The target was outer dynein arm-docking complex subunit 4 isoform X2, from Anthophila.

Target sequence: MTNHRKSISQIKHLASIEKKLLVNEAMVHVKNENYYKALGLYNKALDLEPNDNNALIARSKCHLLLGEPQKALQDAENALQFKMKNVSMANAVYCKAEALYYLNNFEMSLVYYYRGMRIRPEYGQFRLGVQKAKNAIQNILRKN

Starting binder sequence: LRELYREMVRIMRDRGGEDADEDLEIFADLFPFLSDIAPRSGSASESERLESIFRRFFRILRER

Predicted complex (target, then binder):
Amino acid sequence: MTNHRKSISQIKHLASIEKKLLVNEAMVHVKNENYYKALGLYNKALDLEPNDNNALIARSKCHLLLGEPQKALQDAENALQFKMKNVSMANAVYCKAEALYYLNNFEMSLVYYYRGMRIRPEYGQFRLGVQKAKNAIQNILRKN
Amino acid sequence: LRELYREMVRIMRDRGGEDADEDLEIFADLFPFLSDIAPRSGSASESERLESIFRRFFRILRER
């Protein structure tokens, strides 16, 4: 009875199960506004599956809520390296645009809010983002 | 500004693909906004700032 080596497929399957459990628990903490706890669980999930786009997007949202836009930007950019369904892509684009806005990169933020509007025209948060980024650019130019 | 806009549209068109068409539409939406915020005084410093903003938008739209 030797079970010393597991196949790569078995290791990936067990990691996928553990990752799903971590993500599910993190989502409960997000719902309860326990963002630091949720962040820690997403960190563990992403250690198991670093290219889990939905976990990256969720962690990006946590970083935004915690006032950490540079980290939110990194997670959103990592998610956007891969093809996604339109809803997930729009969520990643929104996280990137929001992070850029709070990093005072208003021009790039404006472009990504527009890109999000092309993906999901019905999602009003992109239009609100376009307006606030335009206002920020106008305010900078008026002071100069 | 219009000459710069037209040249950038040509470059974006040469890139091709589905993303190029969407980026061209975004660029077209941006041009009226940028034209509306252009300084009326014609100050060289203000003109340079506006051109820099326009080039930054072009660079952003061209990136991956």
């Amino acid at each position: 009875m030797t079970n010393h080596r597991k196949s790569i497929s078995q290791i990936k399957h067990l990691a996928s199960i553990e990752k799903k459990l971590l993500v599910n628990e993190a989502m409960v903490h997000v719902k309860n506004e326990n963002y630091y706890k949720a962040l820690g669980l997403y960190n563990k999930a992403l250690d198991l599956e670093p290219n889990d786009n939905n976990a990256l997007i969720a962690r990006s949202k946590c970083h935004l809520l915690l006032g950490e836009p540079q980290k939110a930007l990194q997670d959103a950019e990592n998610a956007l390296q891969f093809k996604m369904k339109n809803v997930s892509m729009a969520n990643a684009v929104y996280c990137k645009a929001e992070a850029l806005y709070y990093l005072n990169n208003f021009e790039m933020s404006l472009v990504y809010y527009y890109r999000g509007m092309r993906i999901r025209p019905e999602y009003g948060q992109f239009r609100l983002g376009v307006q606030k980024a335009k206002n920020a650019i106008q305010n900078i130019l008026r002071k100069n | 500004l219009r000459e710069l806009y037209r040249e950038m549209v040509r470059i974006m068109r040469d890139r091709g693909g589905e993303d190029a068409d969407e980026d061209l539409e975004i660029f077209a939406d941006l041009f009226p906004f940028l034209s509306d915020i252009a300084p009326r005084s014609g100050s060289a410093s203000e003109s340079e700032r506006l051109e820099s903003i326009f080039r930054r938008f072009f660079r952003i739209l061209r990136e991956r």

All structures and binding effects described here were computed, and none was measured.

For this binder, E25->L/L30->Y/F33->I was predicted to hinder binding. All three binder residues lay on helix 2, where E25 had formed a salt bridge with the target's R118, L30 had rested against L110 and Y114, and F33 against K134, I137 and Q138. The variant could not be placed reliably, and with a charge removed and two hydrophobic contacts reshaped, no single replacement could be blamed.

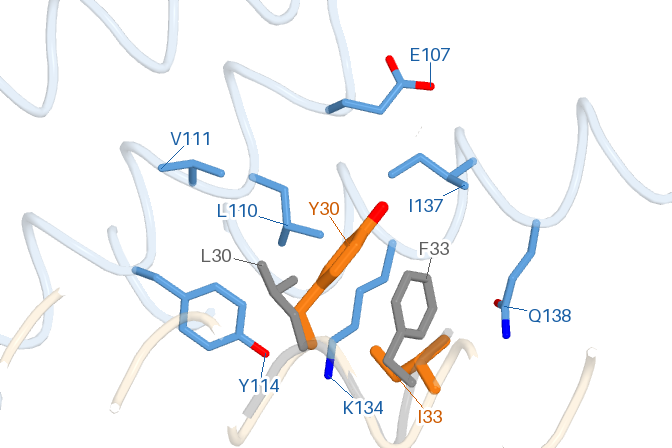
F33->I and L30->Y are overlaid on the earlier pose near the target's L110, Y114, K134, I137 and Q138, with old side chains gray, new ones orange and target residues blue. Each close-up shows one of several predicted models, with close polar atoms joined by dashes; the discussion ignores those that don't recur across predictions.

Judged against the current lead, still the starting design, I37->L/E63->L diminished predicted binding. I37 had lain against the target's Q138 and L141, while E63 on helix 3 had no stable partner. Leucine branches differently from isoleucine and may have fitted less well, but the docking became too uncertain to tell.

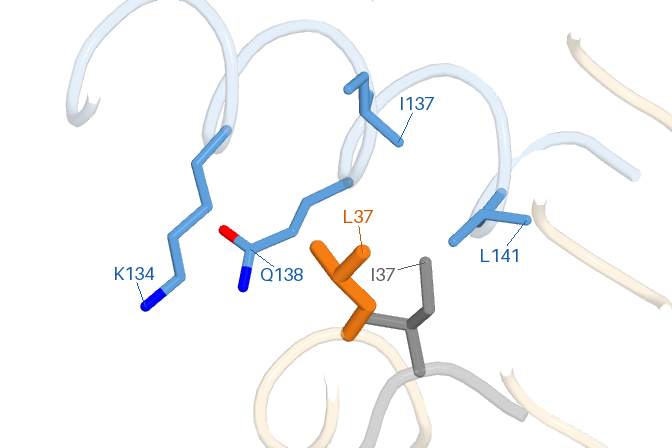
I37->L is shown with the target's K134, I137, Q138 and L141.

D29->I/L61->R probably made a worse binder, according to the model, and left no dependable pose. D29 had touched the target's Y114 and paired with R118, and L61 had covered V111. Putting a charge against that valine was a plausible cost, though it was not tested alone.

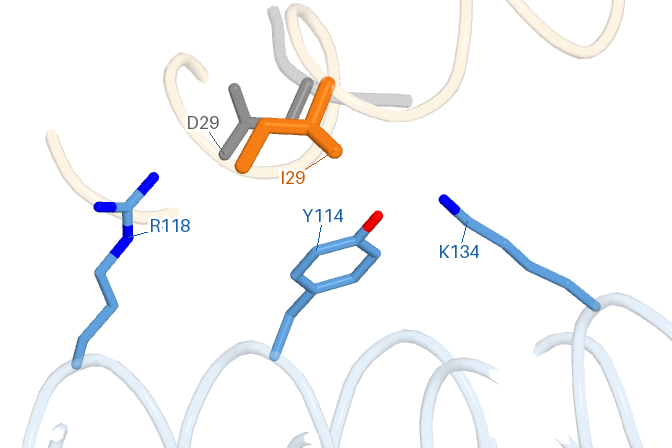
D29->I is overlaid on the earlier pose beside the target's Y114, R118 and K134.

The verdict on E25->Q/I37->P was a predicted loss, again without a settled pose. Glutamine could not keep the salt bridge to the target's R118, and proline, lacking a backbone NH, may have distorted helix 2 where it met Q138 and L141.

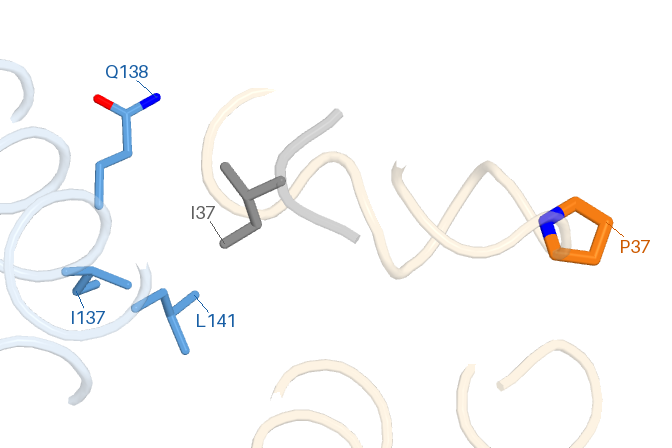
I37->P is superimposed on the earlier pose near the target's I137, Q138 and L141.

For this binder, D29->K was predicted to help binding, and it became the current lead. Lysine kept the contact with the target's Y114 but gave up the salt bridge to R118. That arginine now paired with the binder's E22, and the binder's R49 gained contact with N144. The acid at 29 was thus dispensable, and the benefit may have come from these adjustments elsewhere.

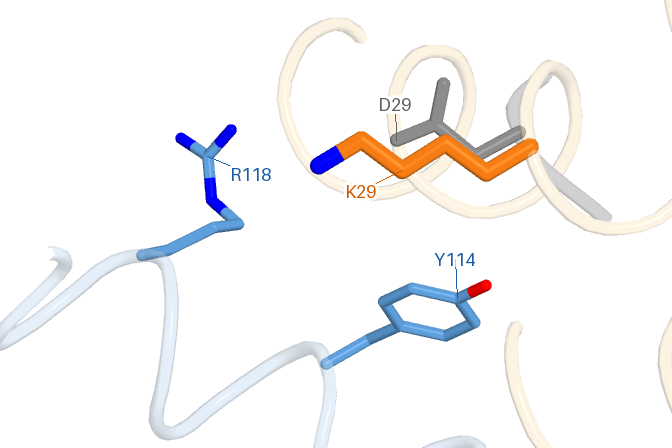
D29->K is shown with the target's Y114 and R118.

Compared with the current lead, R49->N/F57->A/R64->Q sharply diminished predicted binding, and the binder lost any well-defined position. R49 had hydrogen-bonded to the target's backbone at L141 and N144, F57 had covered E107, L110 and V111, and R64 had sat against R115, a like charge. Shortening R49 and removing the ring of F57 seemed the likelier causes.

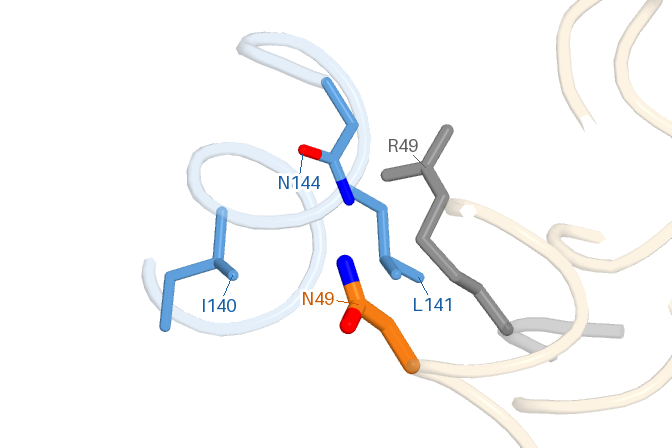
R49->N is shown with the target's I140, L141 and N144.

E25->D/S45->R/R64->N probably made a better binder in the model, and all three were carried forward. D25 kept the salt bridge to the target's R118 and also packed against it, while the binder's E22 lost its own bridge. R45 had no consistent partner at this step. The terminal N64 touched Y112 and made a backbone hydrogen bond with R115, so relief of the arginine–arginine repulsion may have contributed.

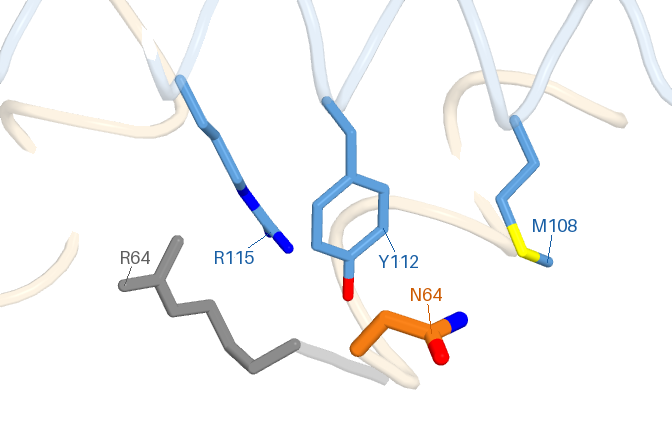
R64->N is shown with the target's M108, Y112 and R115.

The verdict on L30->N/R49->Y/F57->Q was a large predicted loss, with no trustworthy pose. Two polar amides replaced the hydrophobic side chains that had shared the target's L110, which would be expected to leave that patch poorly covered. Tyrosine was also unlikely to reproduce arginine's hydrogen bond to the backbone of L141.

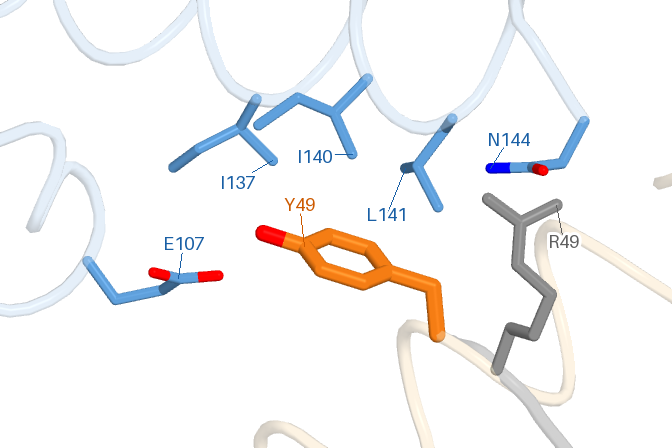
R49->Y is overlaid on the earlier pose near the target's I140, L141 and N144.

For this binder, F33->Q/L61->Q/N64->E was predicted to hinder binding severely. Glutamines took the place of the hydrophobic contacts on the target's I137 and V111, and glutamate replaced the residue beside Y112 and R115. No clear pose emerged, but the loss of nonpolar packing was a reasonable explanation.

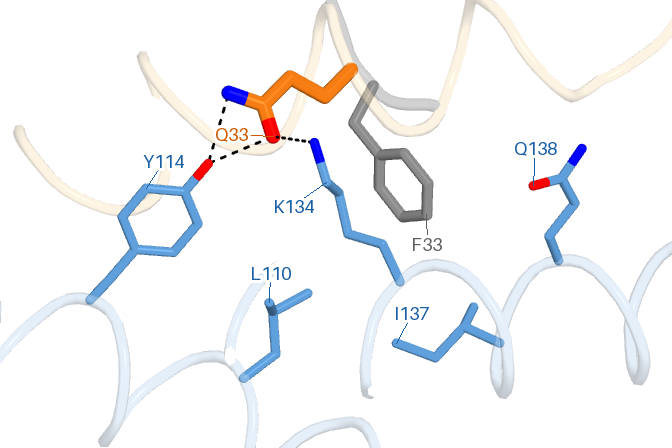
F33->Q is shown with the target's Y114, K134, I137 and Q138.

Against the current lead, D25->Y/F57->I/I60->L greatly diminished predicted binding and left the placement unresolved. Tyrosine removed the charge facing the target's R118. The other two replacements stayed hydrophobic but reshaped the face of helix 3 that had met E107, M108, L110 and V111. Shape may have mattered there, although the lost salt bridge confounded the comparison.

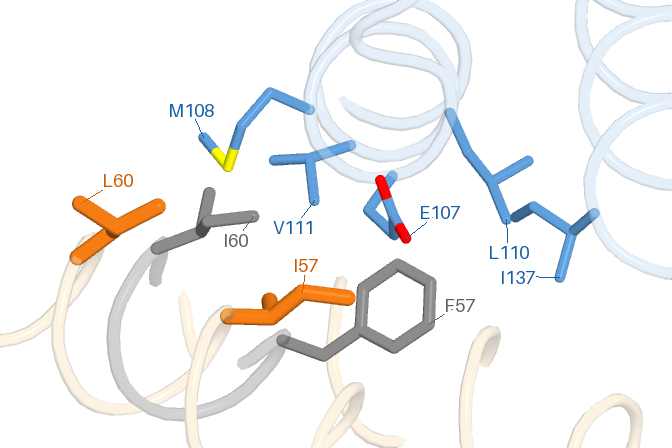
F57->I and I60->L are shown with the target's E107, M108, L110 and V111.

I11->R/E22->A/P39->R probably gave a better binder, by prediction, and became the current lead. A22 touched the target's R118 as the glutamate had, and neither 11 on helix 1 nor 39 on helix 2 held a lasting contact before or after. The contacts did not explain the gain, though removing a proline might have steadied helix 2.

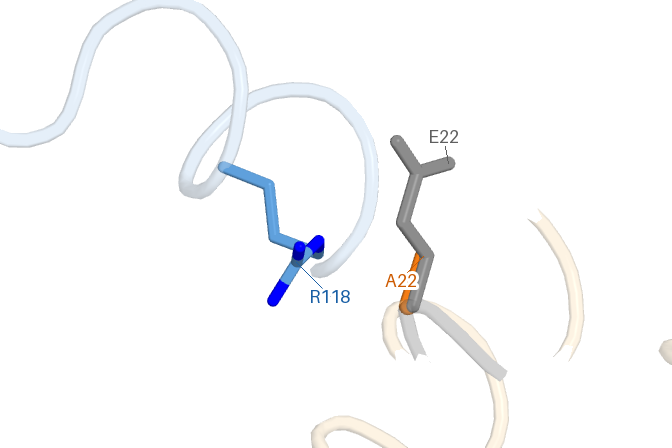
E22->A is shown with the target's R118.

The verdict on E46->D/R49->N/L61->W was a heavy predicted loss, and the complex was poorly defined. E46 had only grazed the target's L141. More plausibly, asparagine was too short to reach the backbone that R49 had bonded to, or tryptophan too bulky for the place L61 had filled on V111.

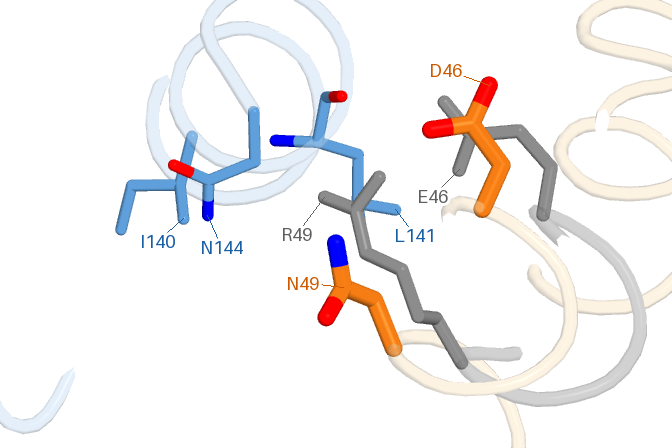
R49->N and E46->D are shown with the target's I140, L141 and N144.

For this binder, D21->E/E46->V/L50->A was predicted to help binding, and the three were retained. Position 21 stayed without a regular partner, 46 and 50 still only brushed the target's L141, and the binder's I26 lost contact with R118. Nothing in these contacts accounted for the improvement.

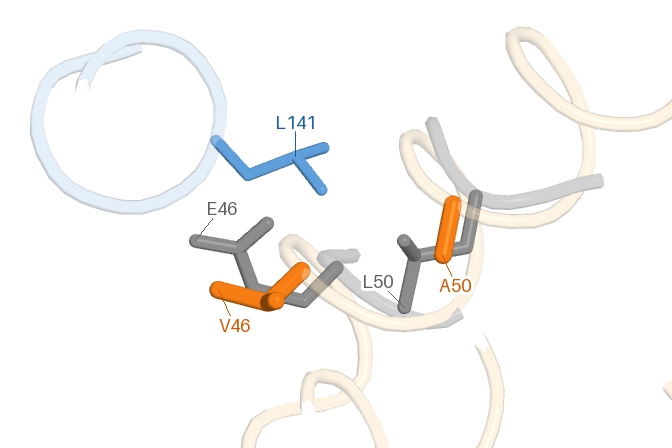
L50->A and E46->V are shown with the target's L141.

Judged against the current lead, F31->Y/I37->V/R40->K left predicted binding about the same and was not kept. Positions 31 and 40 made no sustained contact, and V37 met the target's Q138 and L141 as isoleucine had. Valine shares isoleucine's beta branch, which might explain why it was tolerated when the leucine and proline variants were not.

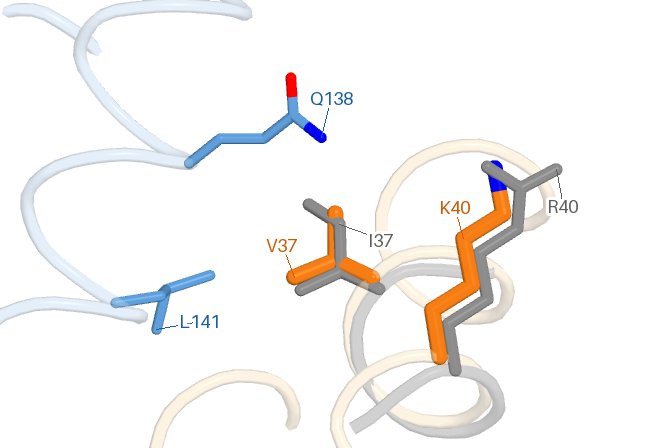
I37->V and R40->K are shown with the target's Q138 and L141.

I53->S/R62->M probably produced a better binder in the calculation, and it became the current lead. Serine kept the contact with the target's L141 and added a hydrogen bond to E107, while the binder's F57 now reached I137. A small hydroxyl side chain may have let helix 3 seat more closely. Position 62 had no steady partner in either form, but a contribution from it could not be excluded.

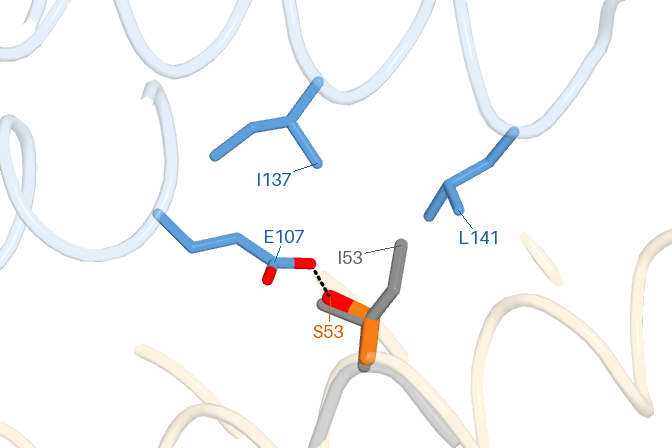
I53->S is shown with the target's E107, I137 and L141.

The verdict on E21->I/A22->V/F33->I was a large predicted loss. Position 21 remained unengaged and V22 still touched the target's R118. Whereas F33 had lain on K134 and I137, isoleucine met K134 and Q138, and the binder's I37 picked up R142. Losing the ring's contact with I137 was the most visible cost, consistent with both earlier variants at 33, though none isolated it.

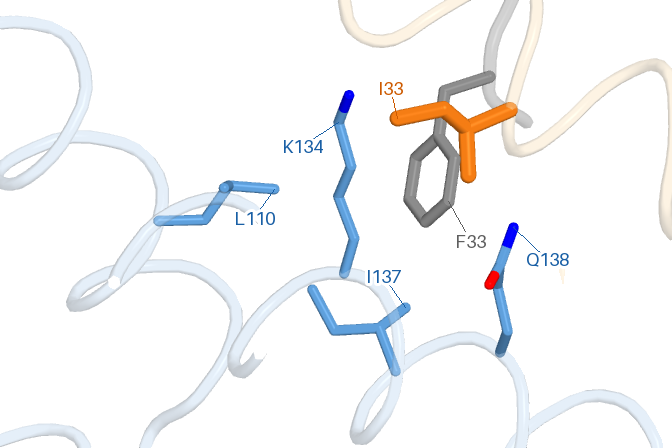
F33->I is shown with the target's L110, K134, I137 and Q138.

For this binder, E21->R/D23->V/S53->P was predicted to hinder binding greatly, and no credible pose remained. E21 had no fixed partner, but valine removed the salt bridge from D23 to the target's R115. Proline removed the hydroxyl bonded to E107 and may also have kinked helix 3.

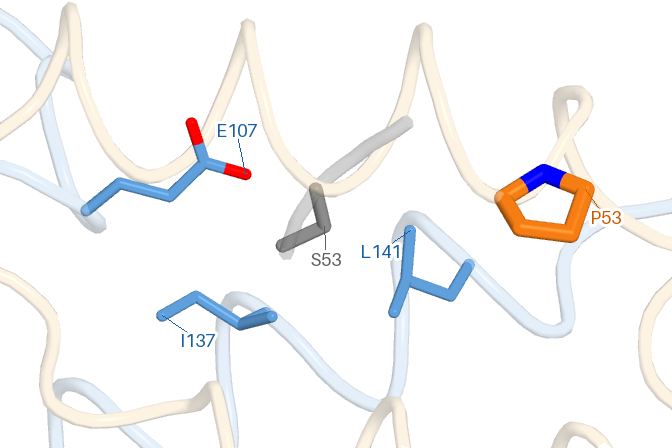
S53->P is overlaid on the earlier pose near the target's E107, I137 and L141.

The best design overall was the one reached with I53->S/R62->M. It had a confidently modelled interface and was predicted to bind far better than the start.

Final binder sequence: LRELYREMVRRMRDRGGEDAEADLDIFAKLFPFLSDIARRSGSARVSERAESSFRRFFRILMEN

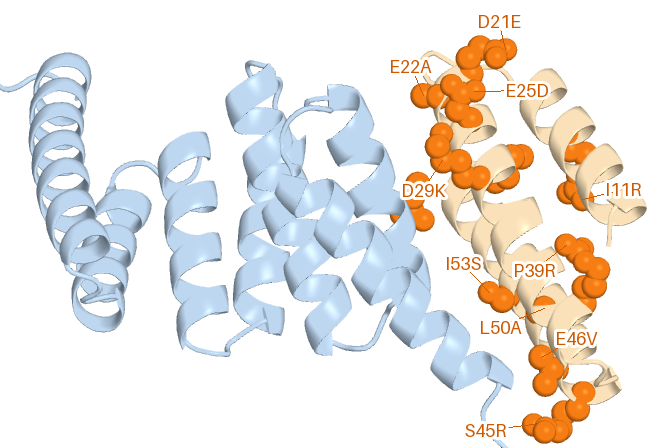
The final complex is shown with the target pale blue, the binder pale orange and the side chains that differ from the start as orange spheres.

The predictions favored a hydrophobic center on binder helices 2 and 3: I26 on the target's Y114, L30 on L110, F33 on K134 and I137, isoleucine or valine at 37 on Q138 and L141, and F57, I60 and L61 around V111. Every variant that altered 30, 33, 57, 60 or 61 fared worse, even with hydrophobic substitutes, though always alongside other replacements.

Around that center, they favored matched polar partners. D23 paired with the target's R115, and R56 and the small S53 engaged E107. The long side chains of R49 and, in the final model, R45 hydrogen-bonded to the target's end, from L141 to N144. Lysine suited 29, and asparagine suited 64 beside R115. An acid at 25 was present in every lead, although its bridge to R118 was not among the final contacts. The changes to avoid, on these predictions, were polar or reshaped side chains in the center, loss of R49 or of the acids at 23 and 25, and prolines within the contacting helices.